# Tuning a minibinder against a Flavicella adenyltransferase

The target was nicotinic acid mononucleotide adenyltransferase from Flavicella, possibly just one domain of it. The site lay mostly on β-strands, where hydrophobic side chains sat among charged ones.

Target sequence: MKKLLMIVFVMTAFVLNAQDITANNKVNTPKYEKEGNLVKVTKFYSTGEVREQGFYDAEKKLTGKWIQFNKQGKKTTIAHYYKGAKVGKWFVWKGETLLEVDYEASRIASVNEWKGGASVIADN

Starting binder, 67 residues: MSEELKRLRSIFKKISSLLTDKQIKRVLKKAKARKNPNGSVEETLIEILDLMIEELAKSNKEEEDEQ

Structure prediction before any mutation:
Amino acid sequence: MKKLLMIVFVMTAFVLNAQDITANNKVNTPKYEKEGNLVKVTKFYSTGEVREQGFYDAEKKLTGKWIQFNKQGKKTTIAHYYKGAKVGKWFVWKGETLLEVDYEASRIASVNEWKGGASVIADN
Amino acid sequence: MSEELKRLRSIFKKISSLLTDKQIKRVLKKAKARKNPNGSVEETLIEILDLMIEELAKSNKEEEDEQ
Repeated sequence: MKKLLMIVFVMTAFVLNAQDITANNKVNTPKYEKEGNLVKVTKFYSTGEVREQGFYDAEKKLTGKWIQFNKQGKKTTIAHYYKGAKVGKWFVWKGETLLEVDYEASRIASVNEWKGGASVIADN
Repeated sequence: MSEELKRLRSIFKKISSLLTDKQIKRVLKKAKARKNPNGSVEETLIEILDLMIEELAKSNKEEEDEQ
């Protein structure tokens, strides 16, 4: 009976060793910073560029301004949350198109589409 | 057809042209799972549009979210 328990323990230890190798390949883990009552998070691409940045409230819900970036450092989404709900004005870029979306408590109120000149209007 | 429904259809066409067939399939699957059988056509369309916006935002995250 105890020999079977030892076999299970050895197999468990083997799995943990494989996890150690995999963990060493994680170069860019998310960065968390306390800012008042909020927690700022920065997430990265595996290549090191900022992928996403935003805030959590004290209840660990999405809040405030959230920005997503492509690998070239350009914004691809500007979003707003309050207590986890989608609110306010959102901007989503796809190619040469900019979508401007207005949310009311996670429901779409309106959408506007801009083409050609979108980077001039909402780019940095 | 109502003006609201015409507006929602126009928005749907604009956003759907930015999605792949696979992305649209995912959106419709989620919408079917969440459908309120007593909801209006307009409410259903608004919910689908919200899911399409989420799908677009998700697809803009490269590499680490793509296999």

Every structure and binding effect here came from computation, not measurement.

The binder met the target through helices 1 and 3. Each variant was built on, and compared with, the best design so far, called the incumbent. All changes were in the binder.

## 1. L18I, L49D and K61E

L18I, L49D and K61E left predicted binding about level. In helix 3, E61 traded a salt bridge with the target's E52 for one with R51, but sat near E52's like charge. In helix 1, I18 kept the target's L99 while losing K94 and T97. Gains and losses may have cancelled.

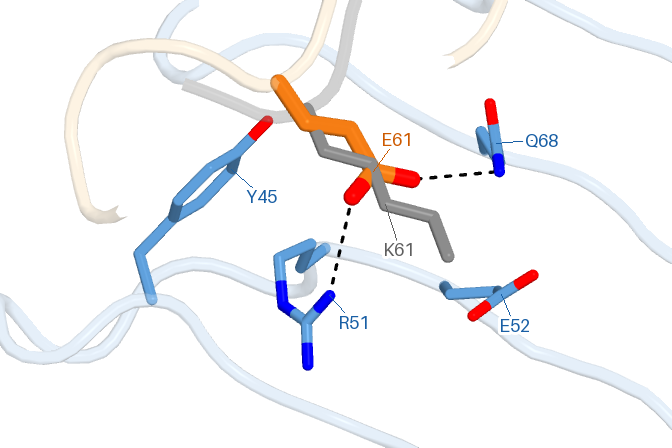
K61E beside the target's Y45, R51, E52 and Q68, with the old side chain gray, the new one orange and target residues blue. Only one of the repeated predictions is pictured each time, with dashes for its possible hydrogen bonds; only those that persist from model to model count as bonds in the text.

## 2. R7K, L56R and N60Q

R7K, L56R and N60Q made a far poorer predicted binder, with no reliable pose. Binder L56 had rested against the target's K94, so arginine may have brought repulsion. Lengthening N60 could also have upset its hydrogen bonds to the target backbone at T76 and W93.

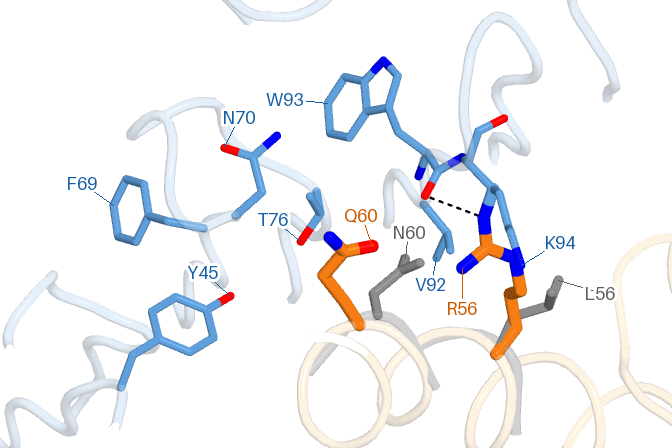
N60Q and L56R near the target's T76, W93 and K94.

## 3. I11R, I15A and L18S

With I11R, I15A and L18S, the design ranked far lower and could not be placed confidently. These helix 1 positions had faced the target's L99 and V111. Making them charged, small or polar probably dismantled a hydrophobic patch.

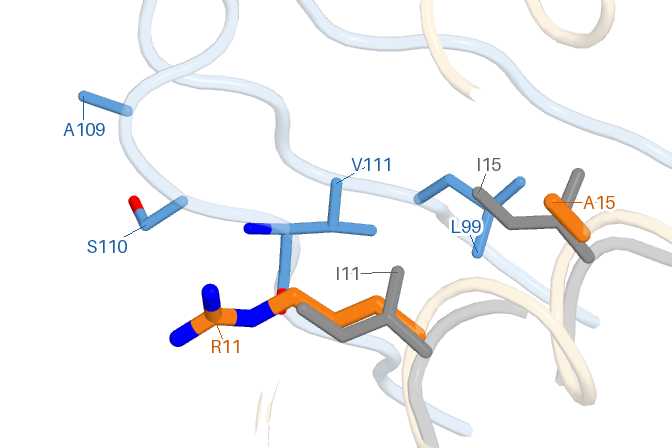
I11R and I15A near the target's L99 and V111.

## 4. E43K, D50A and D65E

E43K, D50A and D65E weakened the modelled interaction. The pose was uncertain, but alanine could not have kept D50's salt bridge to the target's K86 or its hydrogen bond to Y103, a plausible cause.

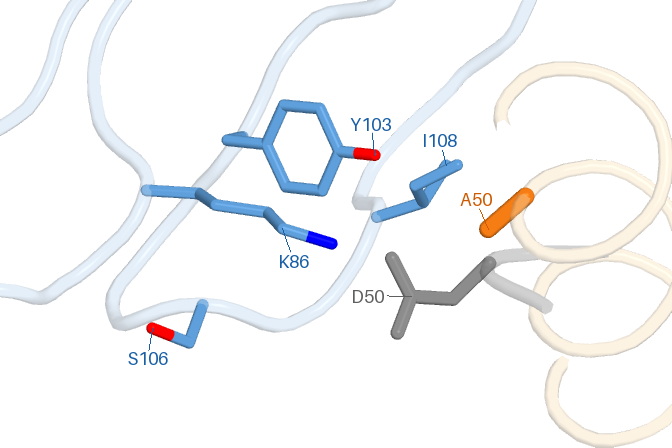
D50A beside the target's K86, Y103 and I108.

## 5. I15W and L56V

The variant with I15W and L56V ranked about the same. Tryptophan reached the target's V92, T97 and L99, while V56 touched V92 instead of K94. Binder L18 lost its contact with the target's T97, so the added bulk may have redistributed packing more than improved it.

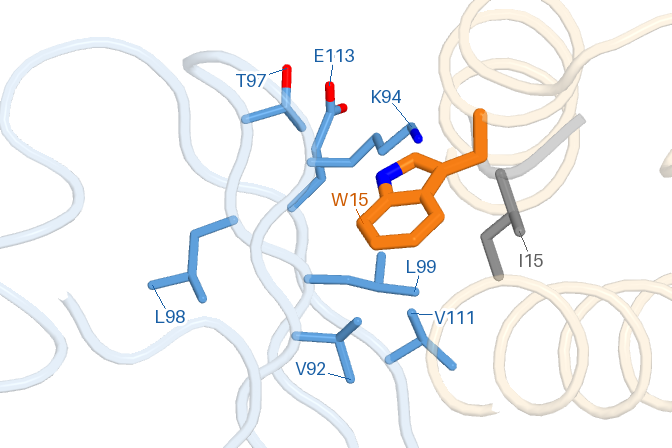
I15W among the target's V92, T97 and L99.

## 6. I11V, I15T and L56F

Predicted binding was weaker with I11V, I15T and L56F, and no dependable pose emerged. Smaller side chains may have covered the target's L99 and V111 less well, or phenylalanine may have crowded its K94.

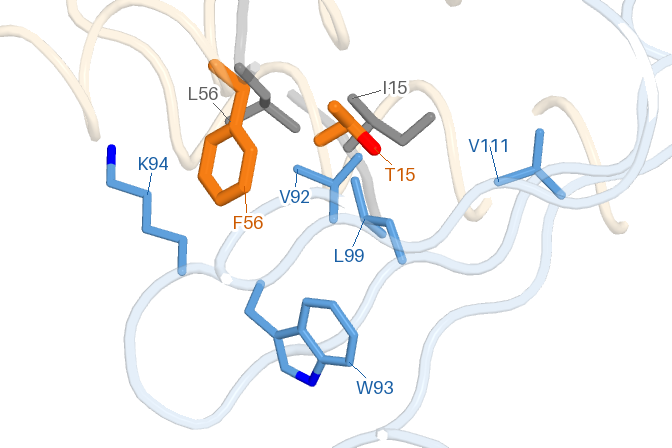
L56F and I15T near the target's K94, L99 and V111.

## 7. I15L and I46Q

I15L and I46Q gave a far better predicted binder, which became the incumbent. Both isoleucines had only grazed the target. Now L15 settled against its L99, while Q46, in helix 3, lay along its R107 and hydrogen-bonded to the I108 backbone. Glutamine's amide suits exposed strand backbone, though the two changes shared the credit.

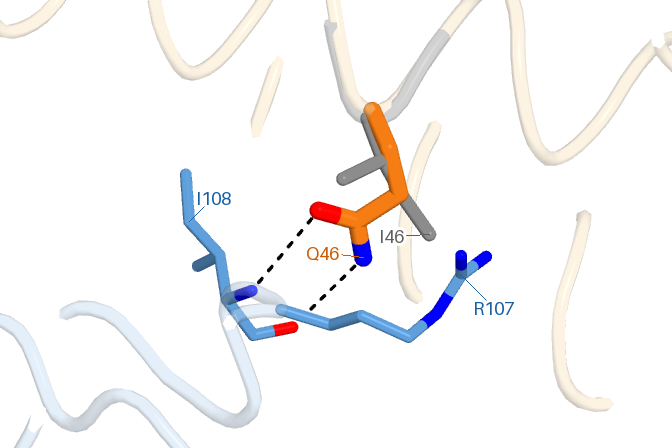
I46Q by the target's R107 and I108, with the old binder laid onto the new pose.

## 8. R7K and Q46D

R7K with Q46D ranked lower. The shorter aspartate lost the hydrogen bond to the target's I108 and only brushed R107, despite their opposite charges. Binder R7 had bonded to the target backbone at I108 and A109, and lysine kept only A109. Reach appeared to matter more than charge at position 46.

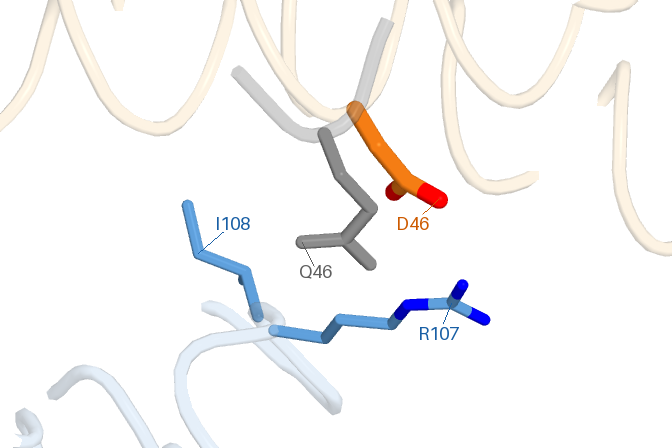
Q46D beside the target's R107 and I108.

## 9. L49H, E63R and E64R

The modelled interaction became much weaker with L49H, E63R and E64R, leaving no trustworthy pose. Of the original residues, only E64 had made firm contact, with the target's Y45. Arginines near the target's R51 and K71 may have been repelled.

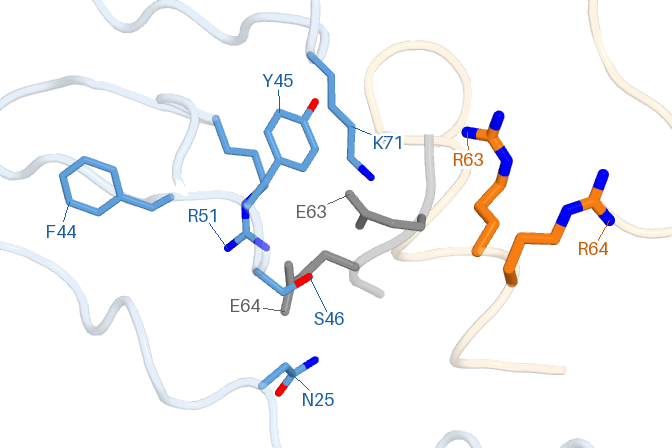
E64R and E63R near the target's Y45, R51 and K71, with the variant laid onto the earlier pose.

## 10. I11V, S59D and E64K

I11V, S59D and E64K produced a poorer predicted binder. D59 turned a hydrogen bond with the target's K94 into a salt bridge. However, V11 lost the target's S110, keeping V111, and K64 left Y45. Those losses may have outweighed the new charge pair.

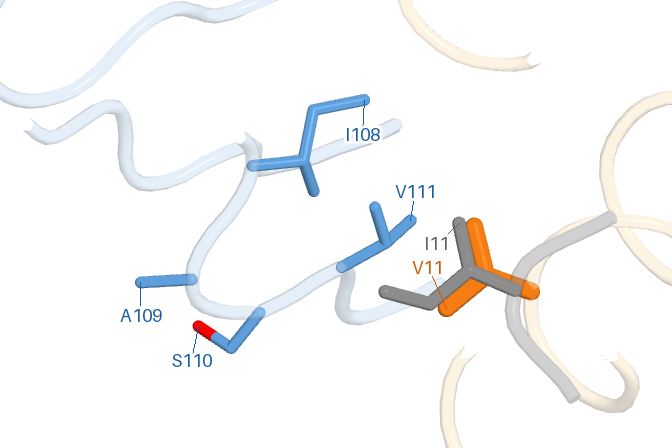
I11V beside the target's S110 and V111.

## 11. Q46W, I53Y and E64L

Predicted binding was far weaker with Q46W, I53Y and E64L, and the pose was unresolved. Tryptophan removed the amide that had bonded to the target's I108. Tyrosine may also have been too large where binder I53 had met the target's W90.

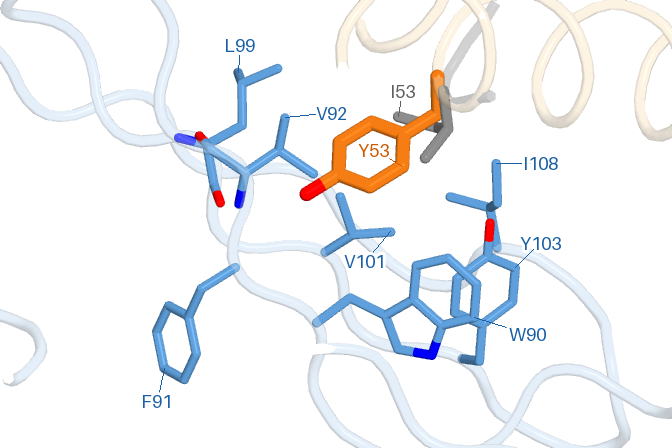
I53Y near the target's W90 and V101, with the variant laid onto the earlier pose.

## 12. R7I, Q46D and K61F

The design carrying R7I, Q46D and K61F ranked lower. F61 gave up the salt bridge to the target's E52 but lay against Y45, R51 and Q68. Meanwhile I7 and D46 lost the hydrogen bonds to the target backbone at I108 and A109, again suggesting that this stretch mattered.

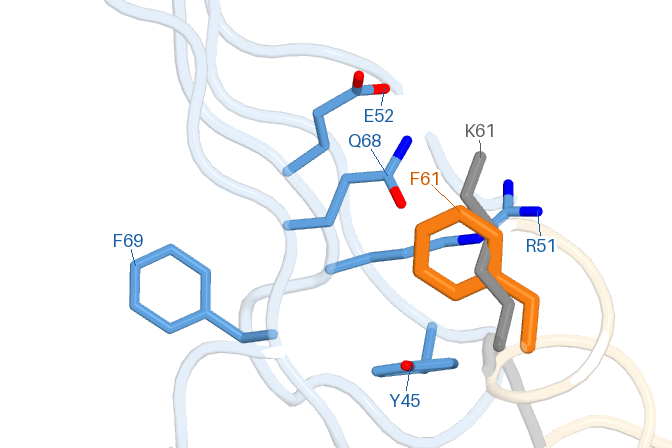
K61F among the target's Y45, R51 and Q68.

## 13. I53V, N60A and K61Q

I53V, N60A and K61Q strengthened the modelled interaction and were carried forward. Q61 replaced the salt bridge to the target's E52 with hydrogen bonds to Y45 and the backbone of R51 and F69. A neutral amide, both donor and acceptor, plausibly suited this region of mixed charge. V53 shifted from the target's W90 to V101. A60 surrendered its hydrogen bonds and leaned on the target's K94, so those bonds were dispensable in this combination.

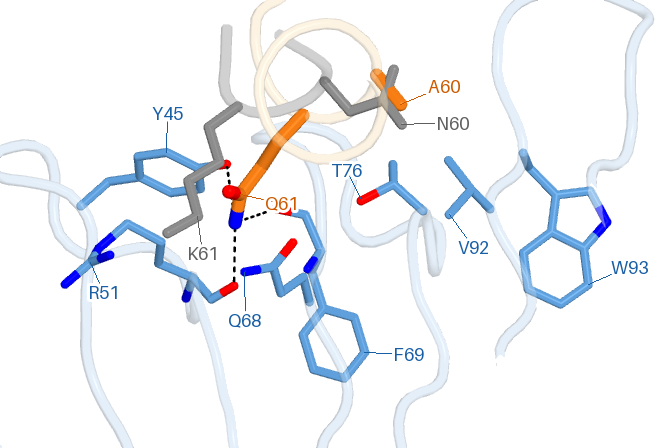
K61Q and N60A near the target's Y45, R51, F69, T76 and W93.

## 14. I11T, D50E and A57H

I11T, D50E and A57H made a much poorer predicted binder, without a credible pose. Threonine reduced the hydrophobic surface facing the target's I108 and V111, and glutamate may have overshot its K86 and Y103. Histidine may have fitted badly by the target's T77 and V92, which alanine had scarcely reached.

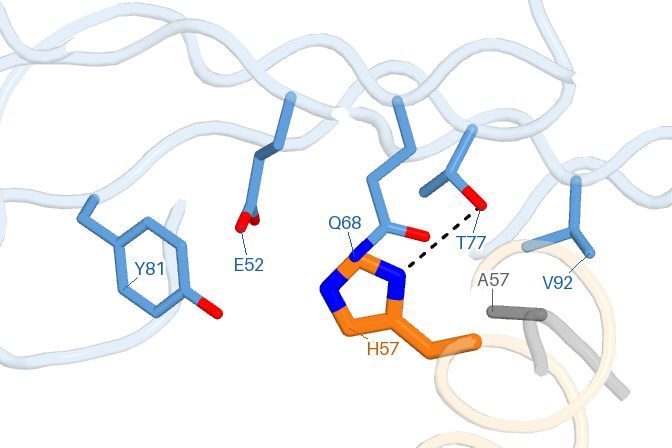
A57H near the target's Q68, T77 and V92.

## 15. K14R, V53T and E63V

With K14R, V53T and E63V, predicted binding was weaker. R14 preserved the hydrogen bond to the target's V111 backbone, and position 63 stayed out of contact. T53 moved from the target's V101 to W90, and binder D50 lost its salt bridge to the target's K86. A hydroxyl may have been unwelcome on this hydrophobic surface.

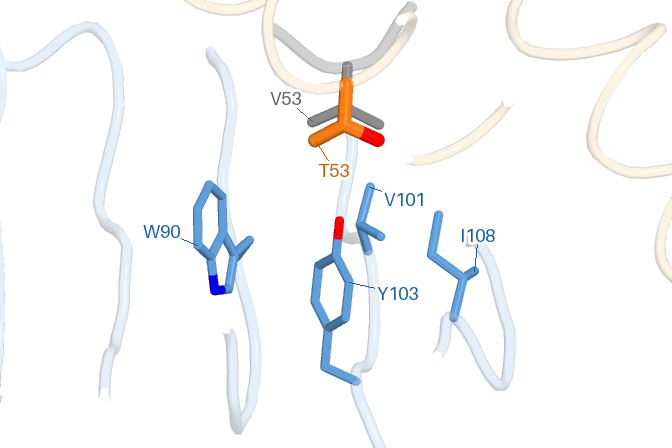
V53T beside the target's W90 and V101.

## 16. L56I, A57I and E62N

L56I, A57I and E62N ranked higher, giving a new incumbent. I57 reached the target's T77, W90 and V92, apparently filling space that alanine had left empty. I56 switched from the target's K94 to L99, which binder L18 also regained, while N62 made no lasting contact. Fuller hydrophobic packing probably explained the gain.

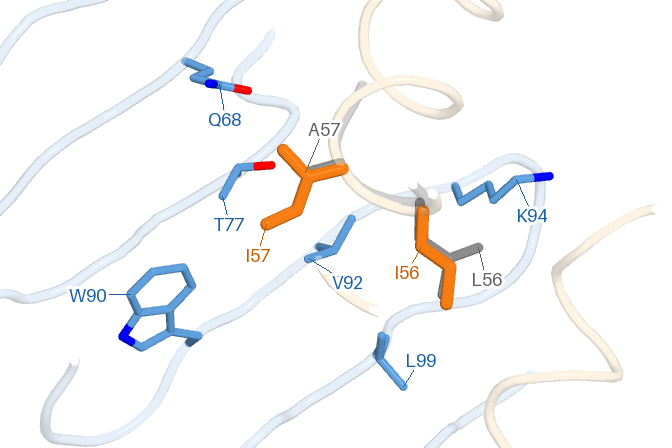
A57I and L56I among the target's T77, W90, V92 and L99.

## 17. R7K, I24T and E64D

R7K, I24T and E64D made little difference to predicted binding. K7 kept arginine's hydrogen bond to the target's A109 backbone. T24, in helix 2, stayed off the interface, and D64 only skimmed the target's Q72.

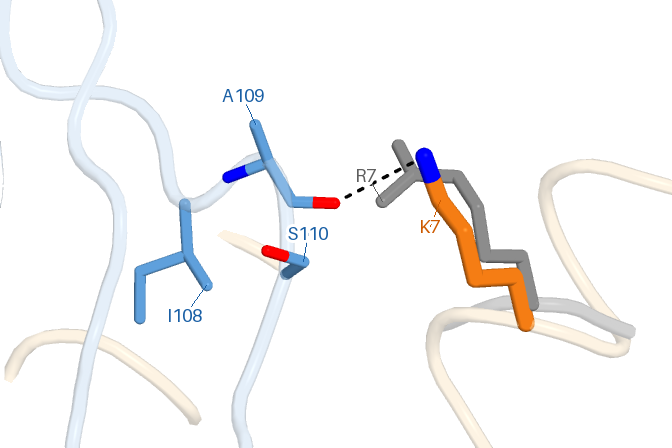
R7K beside the target's I108, A109 and S110.

## 18. R7K, R9M and S40T

R7K, R9M and S40T ranked level with the incumbent. Neither position 9 nor loop position 40 engaged the target. K7 lost the hydrogen bond to the target's A109 without evident cost, hinting that R7K alone did not explain the setbacks in variants 2 and 8.

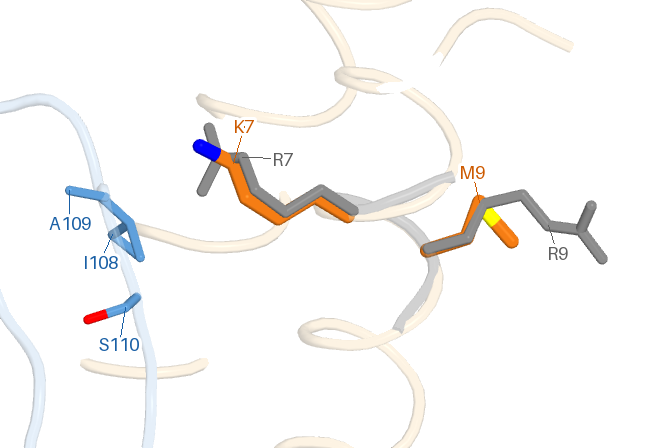
R7K and R9M, with the target's I108, A109 and S110.

## The final design

Variant 16 was the best overall, carrying I15L, I46Q, I53V, L56I, A57I, N60A, K61Q and E62N. It ranked far above the start, with a confidently predicted interface.

Final sequence: MSEELKRLRSIFKKLSSLLTDKQIKRVLKKAKARKNPNGSVEETLQEILDLMVEEIIKSAQNEEDEQ

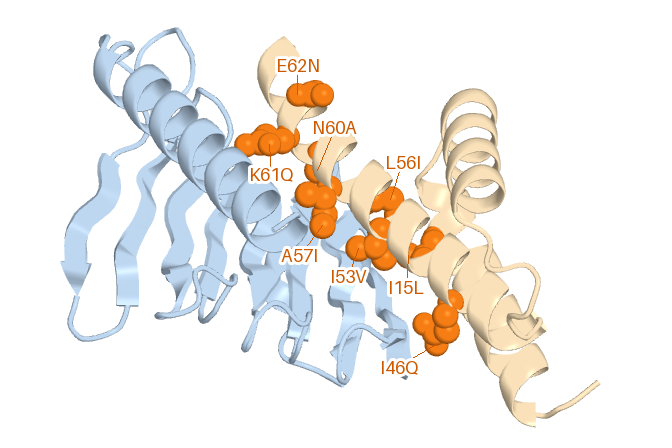
The final complex, with the target pale blue, the binder pale orange and side chains that differ from the start as orange spheres.

## What this target wants

The predictions favored a hydrophobic center. Binder I11, L15 and L18 covered the target's L99, I108 and V111, while V53, I56 and I57 covered its W90, V92, L99 and V101. Medium-sized aliphatic side chains suited these positions, although tryptophan was tolerated at 15.

Around that center, they favored polar groups of the right reach: glutamine at 46 for the target's I108 backbone, glutamine at 61 for its Y45 and nearby backbone, and D50 and E54 for its K86. Binder K14 bonded to the target's V111 backbone, while position 7 accepted arginine or lysine.

The predictions disfavored smaller or polar residues at 11, polar or very small ones at 15, threonine or tyrosine at 53, replacing Q46 or D50, and positive charge at 56 or 64. Because changes always came in groups, these single-position preferences remain inferences.